Substitutions in a minibinder against an archaeal HTH AsnC-type protein

The target was an HTH AsnC-type domain-containing protein from a Hadesarchaea archaeon, with the sequence: MPVVDDTDLKLLKLLSEDSRRTLRELGRQVGLSISAVRKRVEKLERKGVIKKYTVSVDYRKLELGLTAFLNLEVDPKELGKLIRQLSHYREVCEIHRITGNHNLLVKVRSRDVNSLNRFLEKITNSSGSVRELETLLAIESLEIH

The starting binder, 86 residues long, had the sequence: MKEEEEEIDIDGELDRKTRIKLHAKALKKFVEEVEEALKSGKLKKDDEATFIVRFKVKSNGKPKILEVKGIFEGGILRVPEVKERR

A model of the two together, with the target as the first chain:
Amino acid sequence: MPVVDDTDLKLLKLLSEDSRRTLRELGRQVGLSISAVRKRVEKLERKGVIKKYTVSVDYRKLELGLTAFLNLEVDPKELGKLIRQLSHYREVCEIHRITGNHNLLVKVRSRDVNSLNRFLEKITNSSGSVRELETLLAIESLEIH
Amino acid sequence: MKEEEEEIDIDGELDRKTRIKLHAKALKKFVEEVEEALKSGKLKKDDEATFIVRFKVKSNGKPKILEVKGIFEGGILRVPEVKERR
Repeated sequence: MPVVDDTDLKLLKLLSEDSRRTLRELGRQVGLSISAVRKRVEKLERKGVIKKYTVSVDYRKLELGLTAFLNLEVDPKELGKLIRQLSHYREVCEIHRITGNHNLLVKVRSRDVNSLNRFLEKITNSSGSVRELETLLAIESLEIH
Repeated sequence: MKEEEEEIDIDGELDRKTRIKLHAKALKKFVEEVEEALKSGKLKKDDEATFIVRFKVKSNGKPKILEVKGIFEGGILRVPEVKERR
């Protein structure tokens, strides 16, 4: 039996669009009682399919409008340590291990290019494991749920 | 299509973190140029542009040229790692 069924997938889609939807609204959409929806959502949380609830923020309005992707070439032996270090930086939004010569992709958000450069200096000074980097600056970011 | 080139002399010797420092300098330079061009209308989000900066550095007292080539395309500024030029 699959971990989630088609009804669970519909609930996940509806919640990803607007997590403020009530159990009543969700039930209407999937043809279930409020209690049945509650049980399903609690199961999805318990199983870790739903990891957390959060908000989508327009960071330009918070003066954190520079989004960058850092494509790092990292010594494989140091990768786990660097990932732990990066996870503590406020600037770091996402960390992905990827294939290729540049094996770590890090999404960062900063105020401006000067702040980004201070962050780059900080991570290269604290770790000798970063051999090279490529920076991609996103001029526009679109969120599709 | 726009190509811009510049050469910058770097005081001091090449050290093991110089490549990252030069990448950061190039990044700041290209961002400022792209931002100014977008504001003035000389560059649009769908345009393509190439930016090149070369750095003269010293390695064991000998001159070396390092290069960063920034590419603006599809609304994204891509700045690859610094490369040695012969």

The site comprised a target helix running from Val113 to Asn125 and a neighbouring strand leading to Ile139. The binder laid its first helix across both and paired its fourth strand with the target's strand. Residues numbered above 100 always belong to the target. All structures and outcomes here were computed, and none was confirmed by experiment. Each mutant was made from, and compared with, the best binder so far, called the working design.

1. Arginine 19 to lysine, phenylalanine 72 to histidine and glycine 75 to tryptophan — prediction: far worse. No reliable complex emerged. The binder's helical Arg19 had formed a salt bridge with Glu132, while Phe72, on the third strand, and Gly75, in the following loop, had both met Ile139. Tryptophan may have been too bulky for a loop that hydrogen-bonded to the target's backbone, though its effect was not isolated.

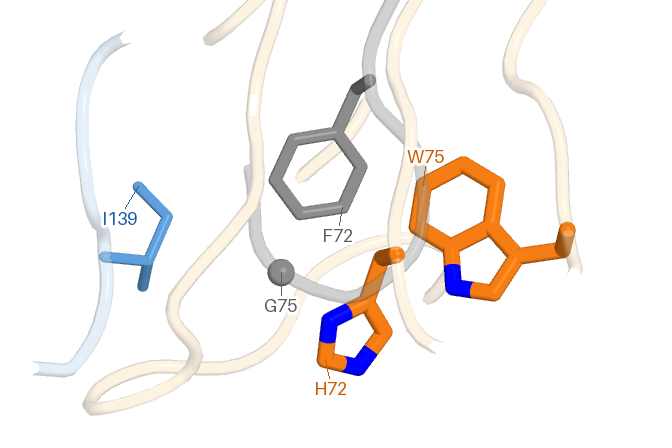
Gly75 to tryptophan and Phe72 to histidine near target Ile139, overlaid on the earlier pose, with old side chains gray, new ones orange and target residues blue. Here and below, any dashes link polar atoms that lie close in one sampled model; a bond that most other predictions lack is treated as absent in the text.

2. Changing lysine 45 to arginine, phenylalanine 72 to glutamate and arginine 78 to tryptophan was roughly neutral for predicted binding. The binder's loop residue Arg45 gained a salt bridge to Glu140, while Glu72 let go of Ile139. On the fourth strand, Trp78 still lay against Glu134 and Leu136, with a hydrogen bond replacing the salt bridge to Glu134. Gains and losses may have cancelled, and the starting design was kept.

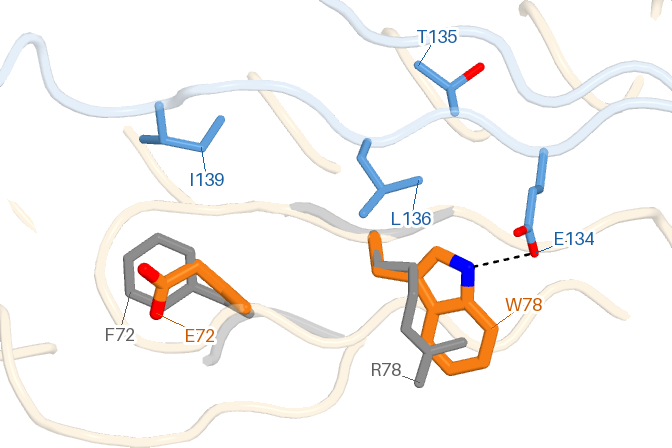
Arg78 to tryptophan and Phe72 to glutamate, with target Glu134, Thr135, Leu136 and Ile139.

3. Following the substitutions isoleucine 20 to tryptophan and valine 79 to proline, the binder was predicted to bind far more weakly. It found no dependable position on the target. Its helical Ile20 had rested on Thr124 and Leu133, where tryptophan might not fit. Val79 had paired with the backbone of Thr135, and proline, lacking an amide hydrogen, probably disrupted that strand pairing.

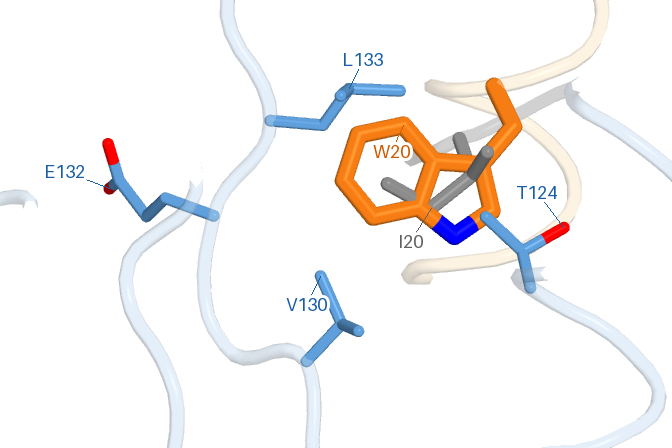
Ile20 to tryptophan, with target Thr124, Val130, Glu132 and Leu133.

4. Isoleucine 20 to glutamate, leucine 27 to alanine and lysine 45 to arginine — prediction: far worse. The complex could not be modelled with confidence. Arg45 had been tolerated in mutant 2, so suspicion fell on the two helix substitutions. Glu20 brought charge to a largely nonpolar patch, and Ala27 removed most of a side chain that had reached target Val113, Leu116, Thr135 and Leu137.

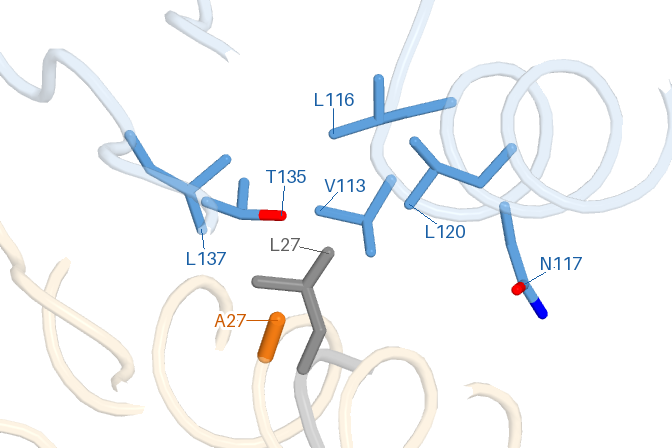
Leu27 to alanine, with target Val113, Leu116, Thr135 and Leu137 among the residues drawn.

5. Changing lysine 45 to methionine, glutamate 81 to tyrosine and valine 82 to isoleucine, all in loops, greatly hurt predicted binding. Met45 settled against Ile139 and Glu140. Tyr81 stayed on Glu132 but lacked the hydrogen bond to His102, and Ile82 gave up a marginal contact. The binder's Arg19 also lost its salt bridge. These modest shifts did not clearly explain so large a decline.

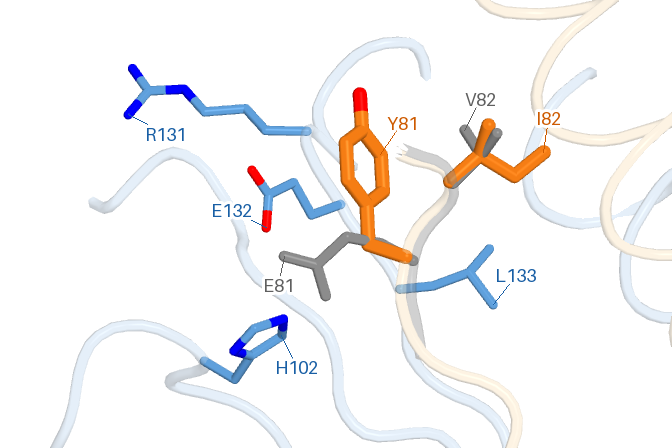
Glu81 to tyrosine and Val82 to isoleucine, with target His102, Arg131, Glu132 and Leu133.

6. Following the substitutions lysine 28 to histidine and proline 80 to tyrosine, the binder was expected to bind about as strongly as before. On the helix, His28 preserved the hydrogen bond to Asn114 but not the packing on Val113. The loop residue Tyr80, like the proline, only brushed Leu133 and Glu134. Both positions seemed to allow some variation, and neither substitution was kept.

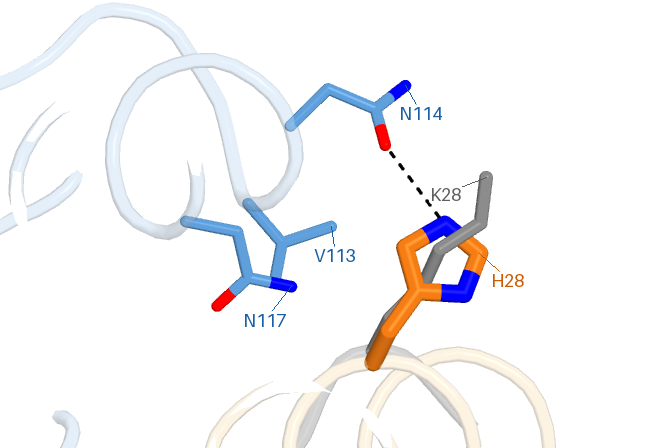
Lys28 to histidine, with target Val113, Asn114 and Asn117.

7. Glutamate 3 to isoleucine and arginine 19 to tyrosine — prediction: better. Neither new residue made a lasting contact. Position 3, on the first strand, had made none before, and Tyr19 surrendered the salt bridge to Glu132. Elsewhere, the binder's Arg16 gained hydrogen bonds to the backbone of Val130 and Arg131, and Ile20 reached Leu120, although Glu81 released His102. The benefit may have come indirectly, from a reseated helix. This mutant became the working design.

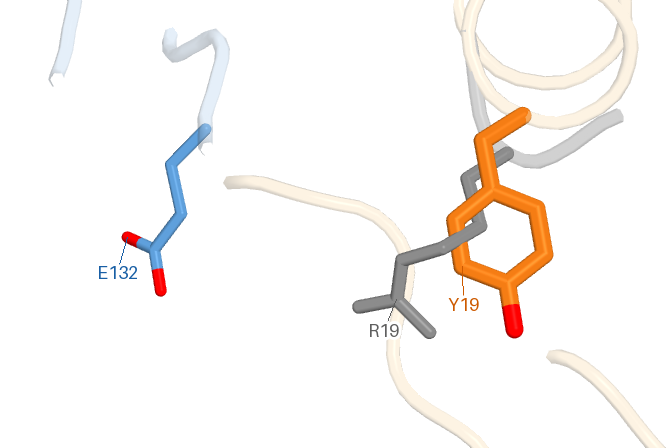
Arg19 to tyrosine, with target Glu132.

8. Changing isoleucine 20 to phenylalanine, alanine 24 to arginine and phenylalanine 72 to threonine helped predicted binding. Phe20 exchanged Leu120 for a broader footing on Thr124, Val130, Glu132 and Leu133. Arg24, a turn along the helix, kept the backbone hydrogen bond to Asn117, covered Leu120 and formed a salt bridge with Glu121. Its long, positively tipped side chain seemed suited to those adjacent nonpolar and acidic residues. Thr72 still touched Ile139, while the binder's Val34 and Leu38 newly reached Leu142. All three substitutions were carried forward, their separate contributions unknown.

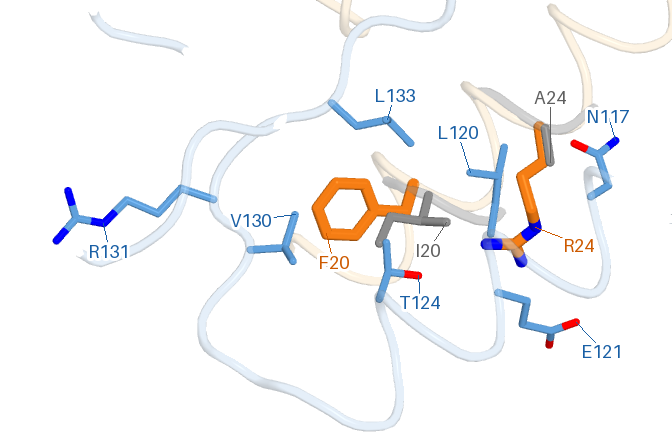
Ile20 to phenylalanine and Ala24 to arginine, with target Asn117, Leu120, Glu121, Thr124, Val130 and Leu133.

9. Following the substitutions leucine 27 to proline and glutamate 81 to leucine, the binder was predicted to bind far more weakly. No credible pose remained. Proline probably distorted the helix where Leu27 had bridged the target's helix and strand. Leucine at position 81 could not supply the side-chain hydrogen bond to His102, which the working design had regained.

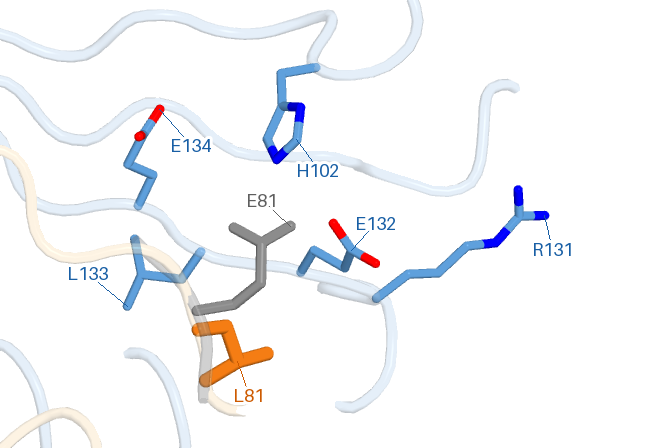
Glu81 to leucine, with target His102 and Arg131 through Glu134.

10. Leucine 38 to phenylalanine and arginine 78 to glutamate — prediction: far worse. The binder's placement became uncertain. Its Leu38, late in the helix, had fitted against Ile139, Leu142 and Glu143, where a rigid ring may have been too large. Glu78 would have turned the salt bridge with target Glu134 into a repulsion, plausibly a harsher change than the uncharged tryptophan of mutant 2.

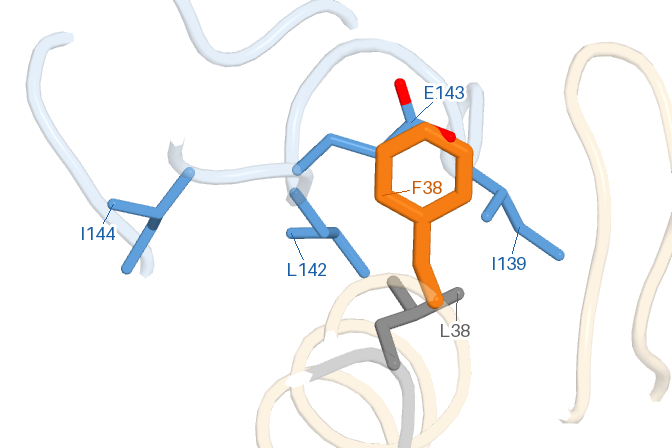
Leu38 to phenylalanine, overlaid on the earlier pose, with target Ile139, Leu142, Glu143 and Ile144.

11. Changing glutamate 35 to glutamine, leucine 38 to alanine and leucine 77 to phenylalanine hurt predicted binding. Gln35, on the helix, grazed the target's Leu66 instead of Leu142. Ala38 scarcely reached Ile139, and the binder's Val34 left Leu142. On the fourth strand, Phe77 kept its hold on Leu137 and added Ile139, but this apparently did not offset the lost helix packing.

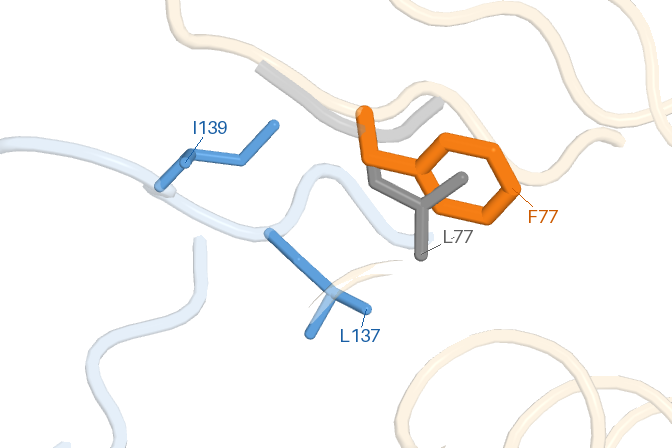
Leu77 to phenylalanine, with target Leu137 and Ile139.

12. Following the substitutions arginine 24 to tyrosine and lysine 45 to leucine, the binder was expected to bind more weakly. Tyr24 retained the packing and added hydrogen bonds to Thr124 and the backbone of Leu120 and Glu121, but forfeited the salt bridge. Leu45 lay against Ile139 and Glu140, while the binder's Leu38 slipped off Leu142. The charge pair may have been worth more than the added hydrogen bonds, although position 24 was not tested alone.

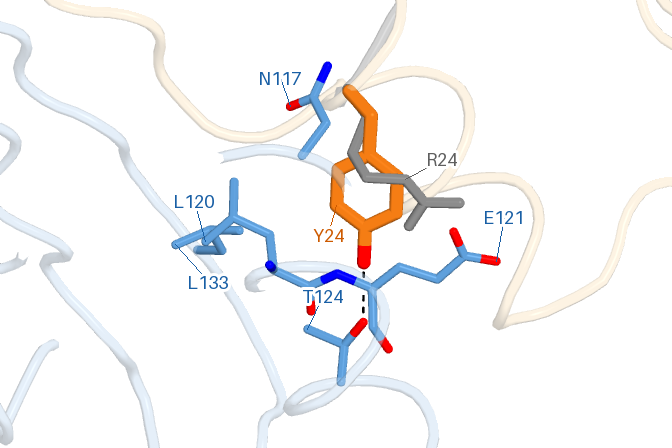
Arg24 to tyrosine, with target Asn117, Leu120, Glu121, Thr124 and Leu133.

13. Leucine 38 to alanine and leucine 77 to phenylalanine — prediction: far worse. Phe77 again touched Leu137 and Ile139, but Ala38 made no consistent contact. The binder's Val34 lost Leu142, and its Arg78 no longer packed against Glu134. This was mutant 11 without Gln35, so the glutamine appeared to have softened that loss. Removing a negative charge near an acidic part of the target may have helped, though the contacts did not show how.

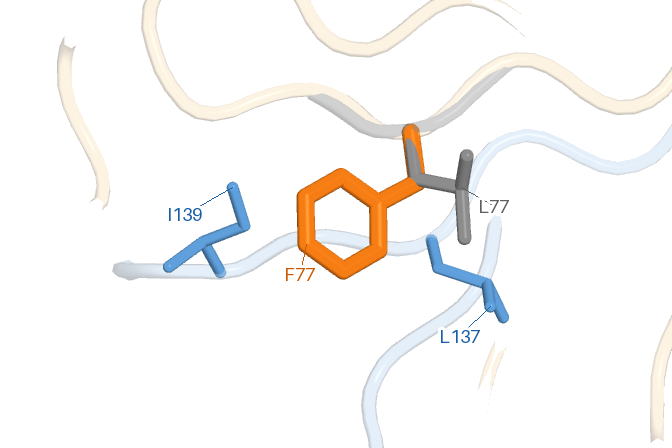
Leu77 to phenylalanine in this mutant, with target Leu137 and Ile139.

14. Changing phenylalanine 20 to methionine, isoleucine 76 to arginine and arginine 78 to serine greatly hurt predicted binding. Met20 kept the same neighbours, and Arg76, on the fourth strand, still rested on Leu136. Ser78, however, was too short to retain the packing on Glu134 and Leu136 and lacked the salt bridge, making it a likely contributor. The binder's Val34 and Leu38 also lost their contacts with Leu142, and its Asp46 approached the like-charged Glu140.

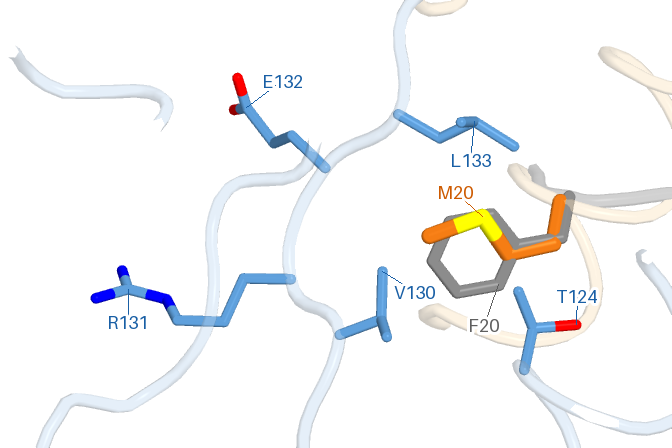
Phe20 to methionine, with target Thr124 and Val130 through Leu133.

15. Following the substitutions leucine 77 to glutamine, valine 79 to glutamate and glutamate 81 to methionine, the binder was predicted to bind far more weakly. No convincing complex was obtained. The three original residues had paired with the backbones of target Leu137, Thr135 and Leu133, respectively. The replacements could in principle make those bonds, so the likelier problems were polar side chains along a nonpolar seam and the missing bond to His102.

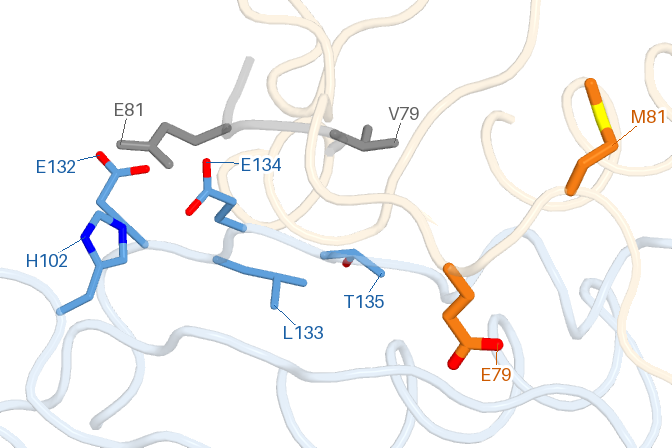
Glu81 to methionine and Val79 to glutamate, overlaid on the earlier pose, with target His102 and Glu132 through Thr135.

16. Histidine 23 to tyrosine, glutamate 35 to isoleucine and lysine 45 to glutamate — prediction: better. On the helix, Tyr23 kept the contacts with Leu133 and Thr135 and added a hydrogen bond to the latter's backbone. Ile35 turned a glancing contact with Leu142 into nonpolar packing. The binder's Tyr19 now hydrogen-bonded to Glu132, while Phe20 withdrew from Glu132 and Leu133. Glu45 lay on Ile139 but near the acidic Glu140 and Glu143, so it may have been tolerated rather than helpful. All three substitutions were kept.

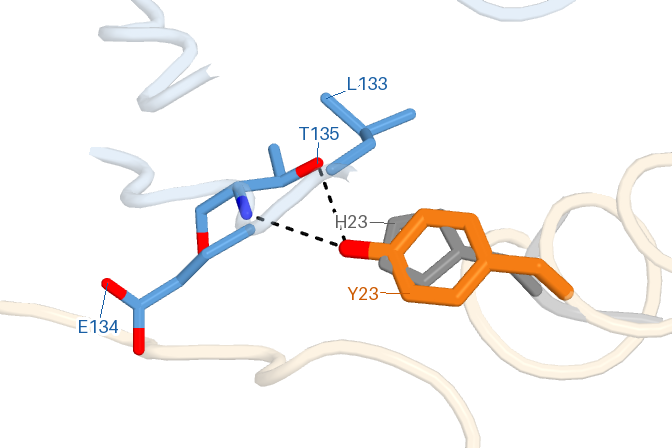
His23 to tyrosine, with target Leu133, Glu134 and Thr135.

Mutant 16 was the best design overall, combining the substitutions of mutants 7, 8 and 16. Its interface was modelled with confidence, and it was predicted to bind far better than the starting design. Its sequence was: MKIEEEEIDIDGELDRKTYFKLYRKALKKFVEEVIEALKSGKLKEDDEATFIVRFKVKSNGKPKILEVKGITEGGILRVPEVKERR

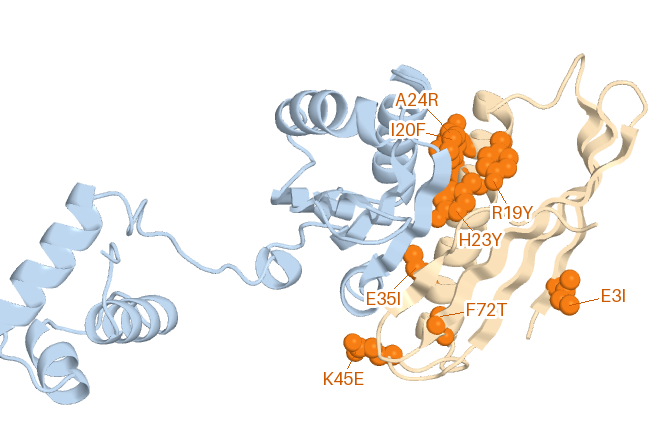
The whole final complex, with the target pale blue, the binder pale orange and side chains that differ from the start as orange spheres.

For this target, the predictions favored a binder that paired with the exposed strand and covered the adjoining nonpolar surface with a helix. Binder positions 75, 77, 79 and 81 supplied the backbone pairing, with glycine, leucine, valine and glutamate, the last also bonding to His102. Position 78 suited a long side chain across Glu134 and Leu136. Along the helix, the favored residues were Phe20 against Thr124, Tyr23 bonding to Thr135, Leu27 at the centre, and aliphatic residues at 31, 34, 35 and 38 against Val113, Leu142 and Ile139. Arginines at 16 and 24 matched target Glu132 and Glu121.

The predictions argued against proline in the helix or pairing strand, bulk at 75, alanine at 27 or 38, and acidic residues at 20, 78 or 79. Because every mutant combined substitutions, these preferences remained inferences from groups of changes.